# Fitting a nanobody to a mixed surface on a DUF4783 protein

How does a binder cover a patch of nonpolar side chains when acidic and basic residues lie all around it? Burying the patch is favorable, but burying a charge without a partner is costly. That is the problem posed by the strands of our target, a DUF4783 domain-containing protein from Salinivirgaceae.

Target sequence: MLKQIGTVLLLITAFHLHSQTALEMPKKLDLGIKKGDASIVARFFNENLEMAIEGDENIYSARQAEFVLQKFFRAHKPKSFYINHQGGKTNTSYIIGTLSTENGSFKMILLLKKSDISVKIHQLRIENE

Starting nanobody: QVQLVESGGGLVQAGGSLRLSCAASGYTSLIQGYGWFRQAPGKEREGVAAMRRVGGSTLYADSVKGRFTISRDKGKNTVYLQMDSLKPEDTATYYCAAITIRNIGEPFDHWGQGTQVTVSS

Predicted complex (target, then binder):
Amino acid sequence: MLKQIGTVLLLITAFHLHSQTALEMPKKLDLGIKKGDASIVARFFNENLEMAIEGDENIYSARQAEFVLQKFFRAHKPKSFYINHQGGKTNTSYIIGTLSTENGSFKMILLLKKSDISVKIHQLRIENE
Amino acid sequence: QVQLVESGGGLVQAGGSLRLSCAASGYTSLIQGYGWFRQAPGKEREGVAAMRRVGGSTLYADSVKGRFTISRDKGKNTVYLQMDSLKPEDTATYYCAAITIRNIGEPFDHWGQGTQVTVSS
């Protein structure tokens, strides 16, 4: 009798723990994306990151990645950003969203990792929808 | 959903070569890396080769270094395994595999159906 009540409580606890694994997207990063502000977004860049924009993919330094993103935002001014999917583990998050711009919609993919006291972008991908 | 389809397997004499292909389709933009695995009857599946999608860094099992080469065309959804100097012990079912962004840090999460490679002495 007491074991059955304990079993139900353990299952509820297990479901709750499972739901708490994803690292949240920083609000300032979301704002930087929505405003098309590459300097704000670049504050979250890891020292080196994988970046792929419209088929041009490479490993970039944070400064190189900022320049590439700035060029993209100048050509495609953001209007909105909607998160379609997100998930991850304790210190890692992936985000898949739709970036609506003045001249087209794009799939945007971010890989975020937490290191010590900060959240960093380790991957940024932008592709035509 | 990511789909992977292998081809290019067959029967070959020892010392010969084969080139395996793996065509990826579906949500391929989520793919972070590719791998080739093999499994002989009665043995556990083992990693053969892997490569990252961006930057193209590669990793090989010691048993195939210098004989096998993993590659892909940049921007293409096809990965290859060139197998040279084949030995009877390379006989196995070969599987293409992929890691997507959803499972970074975990084992490969998408698998093909496999293609048979048989190396005769």

All structures and binding effects here are computed, not measured. Numbering runs sequentially along each chain rather than following an antibody scheme.

At the start, the nanobody's first binding loop, CDR1, meets target I96, K107 and Q123. CDR2 lies against target E50, E57 and N58, while CDR3 reaches target K89, Y94 and L111. A script makes each variant from the best design so far, called the parent.

## 1. V to R at position 54

Binder V54 rests against target E50, E57 and N58. Arginine here is expected to lower affinity sharply, so the parent stays.

The variant has no reliably predicted pose, which leaves its contacts unknown. The nearby acids might seem to welcome a positive charge, but arginine may be too long, or too close to target R125.

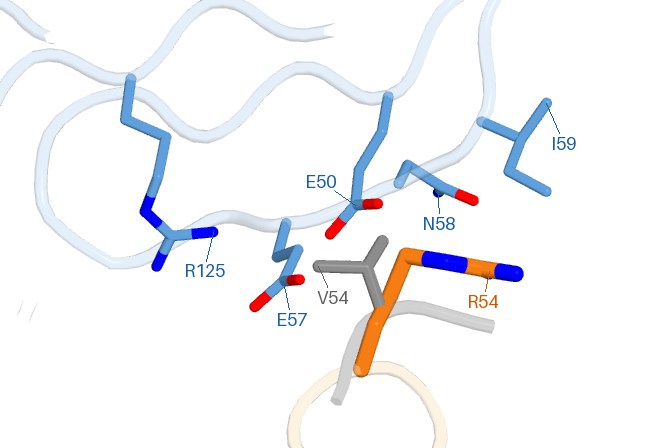
V to R at position 54, with the old side chain gray, the new one orange, and target E50, E57, N58, I59 and R125 blue. Dashes in these pictures mark polar contacts in a single prediction; the text counts only contacts that most of the models share.

## 2. G to Q at position 55

Binder G55 only grazes target I59. The computed verdict on glutamine is a gain, and this variant becomes the parent.

Q55 brushes target E50 and I59, and a shift in pose brings binder V54 against I59. The benefit may come from how the whole loop settles.

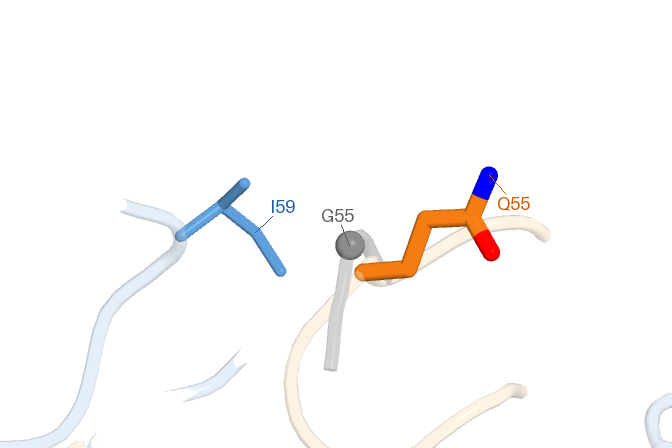
G to Q at position 55 beside target I59, with the old binder overlaid on the new pose.

## 3. G to A at position 33, R to M at 102, G to D at 105

Binder G33 has no lasting contact, R102 lies on target Y94, and G105 skims target K89. Together, these edits are a predicted improvement for binding, and all are carried forward.

M102 covers target Y94 and I96, D105 lightly meets target K89 and T92, and A33 stays unengaged. The pose shifts, and binder Y27 gains a hydrogen bond to target E127. Methionine plausibly suits this nonpolar patch, though no single edit can claim the gain.

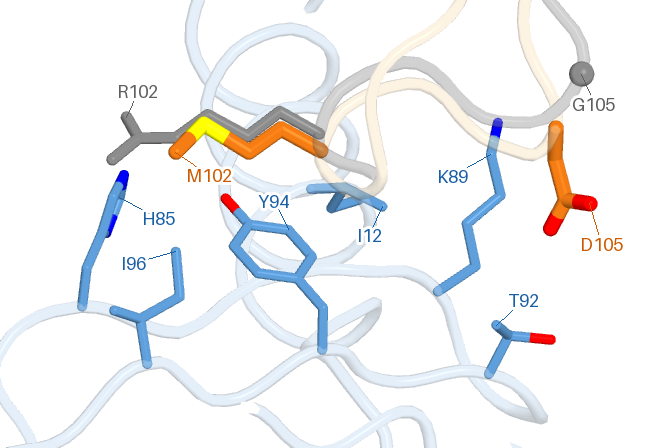
R to M at position 102 and G to D at 105, near target K89, T92, Y94 and I96.

## 4. S to N at position 29, L to I at 30, D to E at 105

Binder S29 hydrogen-bonds to target E127. L30 grazes target I96 and I109, while D105 brushes target K89 and T92. It would seem that these edits leave predicted affinity far lower, and they are dropped.

In a different pose, N29 keeps the bond and presses on target I109, I30 meets target Y94 and I96, and E105 loses touch. These contacts do not readily explain so large a loss.

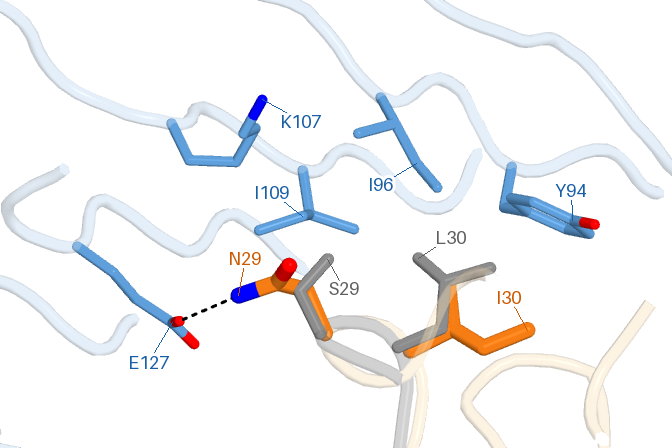
S to N at position 29 and L to I at 30, near target Y94, I96, I109 and E127, with the old binder overlaid on the new pose.

## 5. M to R at position 102, N to S at 103, D to G at 105

Binder M102 covers target Y94 and I96, N103 has no regular partner, and D105 skims target K89 and T92. Compared with the parent, this variant shows a loss of modelled affinity and is set aside.

R102 retains only Y94, neither S103 nor G105 engages, and binder Y27 loses its bond to target E127 as the pose shifts. Since A33 remains, this suggests that M102, D105 or both contribute, although the edit at 103 clouds the comparison.

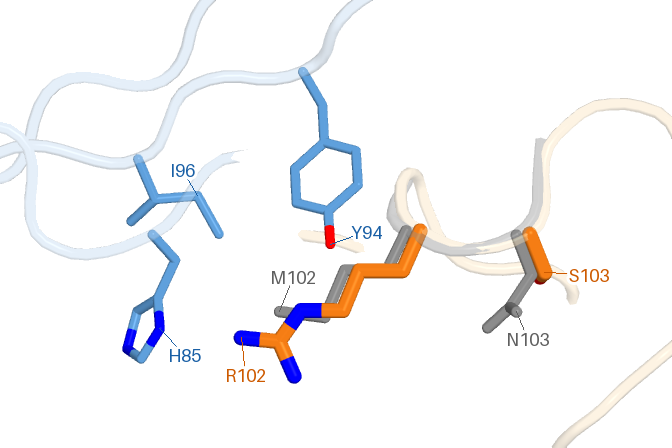
M to R at position 102 and N to S at 103, near target H85, Y94 and I96.

## 6. S to T at position 29, V to I at 54, D to Y at 105

Binder S29 bonds to target E127, V54 leans on target E50, and D105 brushes target K89 and T92. These edits are expected to lower affinity greatly, so the parent stands.

T29 keeps its bond, adds backbone hydrogen bonds to target R125 and E127, and nestles against both and I109. I54 touches target E50, E57 and N58, while Y105 finds no partner. The shifted pose gains contacts elsewhere too, but binder I101 leaves target L111 and binder Y27 loses its bond to E127. The additions apparently cannot repay what is disturbed.

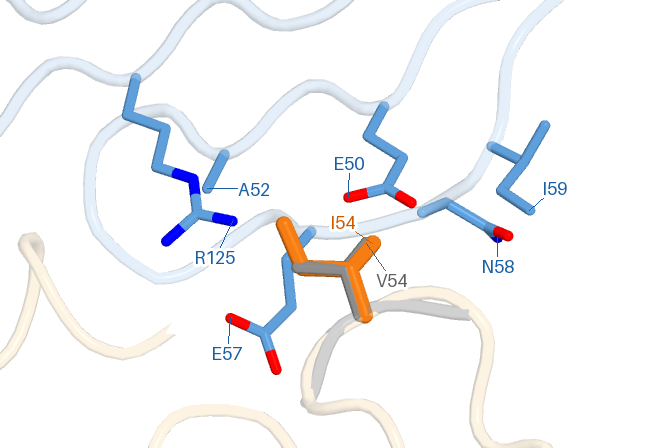
V to I at position 54 near target E50, E57 and N58, with the old binder overlaid on the new pose.

## 7. I to L at position 104

Binder I104 sits against target L111. The computed verdict on leucine is a large loss, and isoleucine stays.

L104 still meets L111, but the pose shifts, bringing binder D105 against target K89 and breaking the bond from binder Y27 to target E127. The two side chains are isomers, so their different branching is a likely cause.

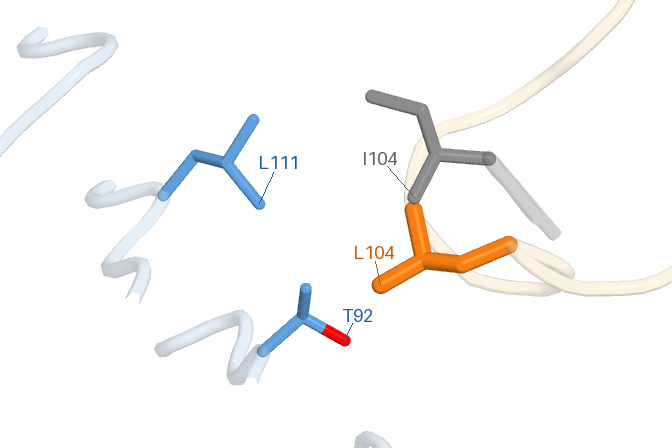
I to L at position 104, near target T92 and L111.

## 8. P to G at position 107

Binder P107, in CDR3, makes no lasting contact with the target. Introduced here, glycine is a predicted improvement for binding, giving a new parent.

G107 is also unengaged, yet the pose adjusts. Binder L30, Q55 and E106 settle against target I96, I59 and K89, respectively, while binder Y27 gives up its bond to target E127. Replacing rigid proline with flexible glycine may let the loops seat better.

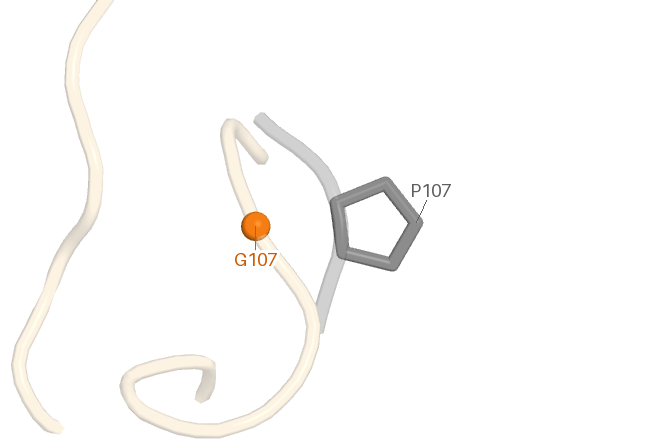
P to G at position 107, with no target residue close enough to draw.

## 9. Q to T at position 32, N to S at 103, I to L at 104

Binder Q32 hydrogen-bonds to target Q123, N103 has no regular partner, and I104 rests on target L111. These edits seem to leave predicted affinity lower and are not kept.

T32 only grazes target Q123 and R125, and S103 stays free. L104 moves to target G88, K89, T92 and S93. It may displace its neighbors, since binder D105 loses a hydrogen bond to T92 and binder E106 no longer lies against K89.

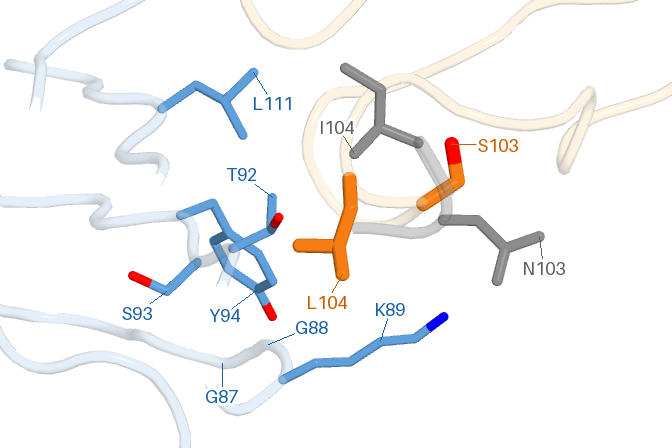
I to L at position 104 and N to S at 103, near target G88, K89, T92, S93 and L111.

## 10. Q to T at position 32, A to G at 33, I to L at 104

Binder Q32 and I104 again begin on target Q123 and L111, with A33 unengaged. Compared with the parent, this variant shows a loss of computed affinity and is discarded.

T32 merely brushes target Q123 and R125, and G33 makes no lasting contact. L104 again moves toward target K89 and T92, where binder E106 and D105 lose contacts. New backbone bonds to target R125 apparently do not compensate.

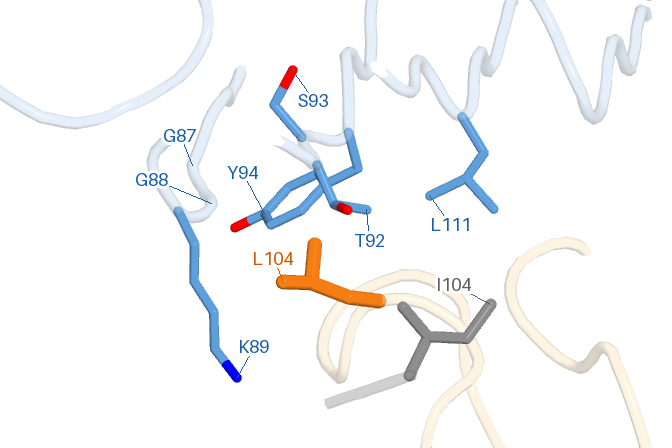
I to L at position 104, near target G88, K89, T92, S93 and L111.

## 11. Q to T at position 32

Binder Q32, the partner of target Q123, now changes alone. Threonine is expected to lower affinity, so glutamine remains.

T32 hydrogen-bonds to target R125 instead, binder S29 and I31 gain backbone bonds to R125, and binder D105 loses its bond to target T92. The shorter side chain may draw CDR1 into a less favorable arrangement.

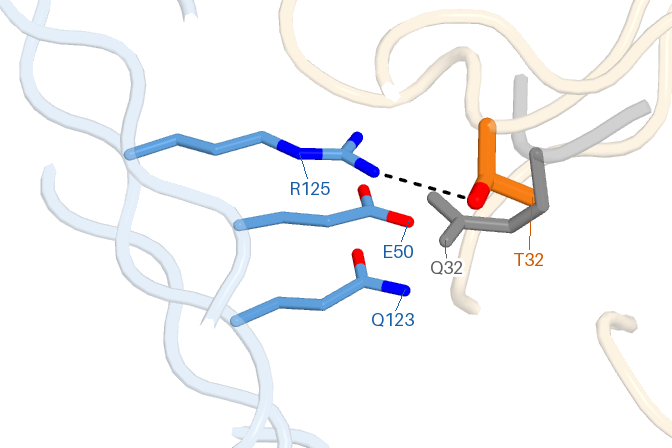
Q to T at position 32, near target E50, Q123 and R125.

## 12. Q to G at position 55

Binder Q55 lies against target I59. The computed verdict on restoring glycine is a loss, and the parent holds.

G55 has no lasting contact, and nothing else notably changes. This suggests that glutamine, though polar at its tip, offers useful packing through its methylene groups.

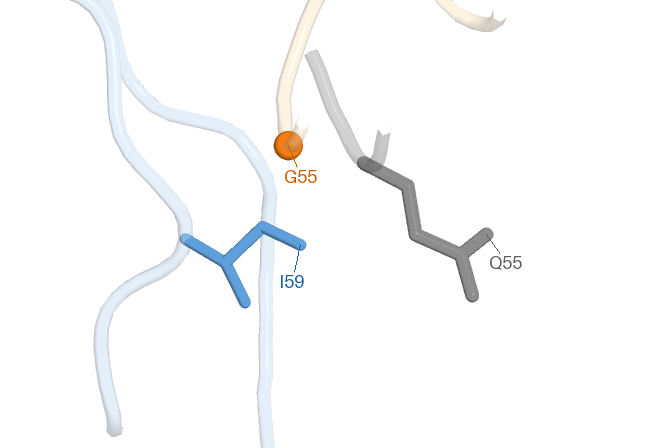
Q to G at position 55, beside target I59.

## 13. Q to T at position 32, Q to G at 55, M to R at 102

Binder Q32, Q55 and M102 meet target Q123, I59 and Y94, respectively. Introduced together, the edits are a predicted setback for binding and are dropped.

T32 bonds to both target Q123 and R125, G55 only skims I59, and R102 keeps Y94. Binder S29 loses its hydrogen bond to target E127. Keeping the Q123 bond appears insufficient when CDR1 rearranges and packing on I59 thins.

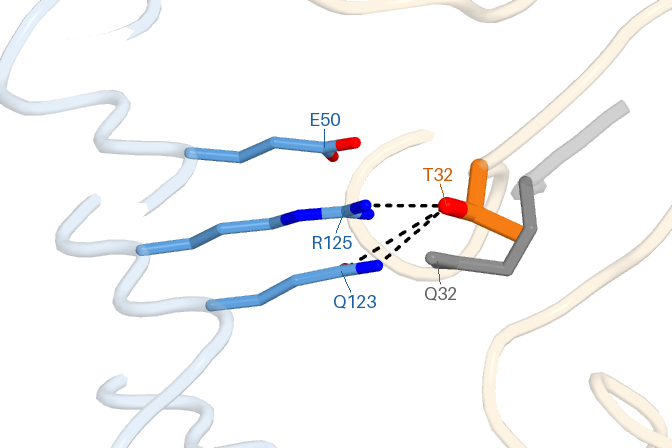
Q to T at position 32, near target E50, Q123 and R125.

## 14. Q to G at position 55, S to A at 57, D to T at 109

Binder Q55 rests on target I59, while binder S57 and D109 have no regular partners. It would seem that these edits leave modelled affinity much lower, so the parent stays.

None of the new residues engages the target. Binder Y27 leaves target K107, although binder R52 gains a salt bridge to target E50. The loss exceeds that from glycine alone, hinting that position 57 or 109 supports loop shape.

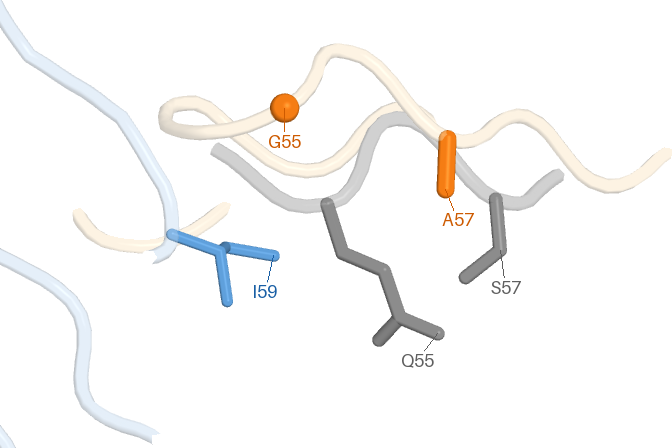
Q to G at position 55 and S to A at 57, near target I59.

## 15. Y to H at position 27, R to L at 53, E to Y at 106

Binder Y27 lies across target K107 and I109. R53 forms a salt bridge with target E57 but sits near like-charged target R125, and E106 both packs and pairs with target K89. Compared with the parent, this variant shows a large loss of predicted affinity and is not kept.

H27 just grazes K107, L53 disengages, and Y106 touches K89 without a complementary charge. Binder I104 and D105 also lose their holds on target L111 and T92. Lost salt bridges and packing probably outweigh any relief from repulsion.

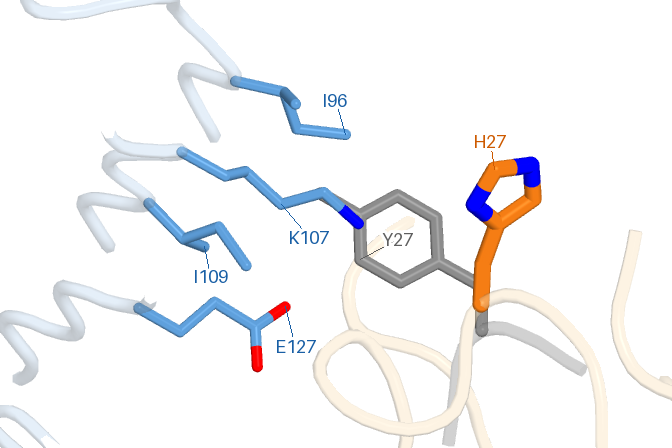
Y to H at position 27, near target I96, K107, I109 and E127.

## What this target wants

The best design is variant 8, predicted to bind far better than the start, with a confidently modelled interface. It carries G to A at position 33, G to Q at 55, R to M at 102, G to D at 105 and P to G at 107.

Final sequence: QVQLVESGGGLVQAGGSLRLSCAASGYTSLIQAYGWFRQAPGKEREGVAAMRRVQGSTLYADSVKGRFTISRDKGKNTVYLQMDSLKPEDTATYYCAAITIMNIDEGFDHWGQGTQVTVSS

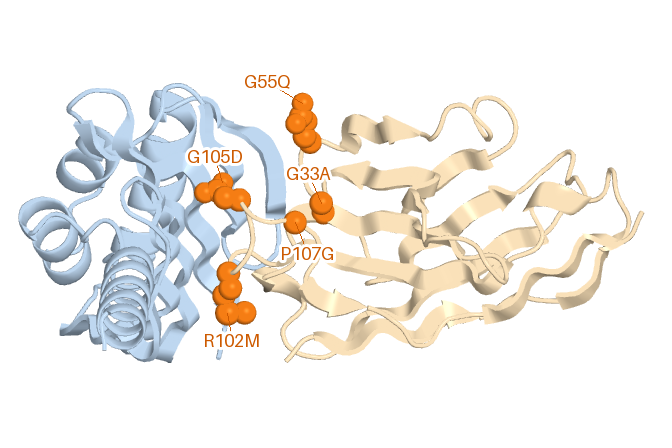
The final complex, with the target pale blue, the binder pale orange and side chains that differ from the start as orange spheres.

The predictions favor nonpolar cover for the strands: binder L30 on target I96, I101 and M102 on target Y94, I101 and I104 on target L111, and aromatic Y27 on target K107 and I109. Around these, binder R53 and framework R72 pair with target E57, and E106 with target K89. Binder S29, Q32 and D105 hydrogen-bond to target E127, Q123 and T92, respectively.

Single edits give the clearest guidance. On the binder, they favor long, polar glutamine at 32, compact valine at 54, glutamine reaching target I59 from 55, beta-branched isoleucine at 104 and flexible glycine at 107. The predictions argue against arginine at 54, shortening 32 or 55, and leucine at 104. Less certainly, because those edits come in a group, they also discourage removing the charges at 53 and 106.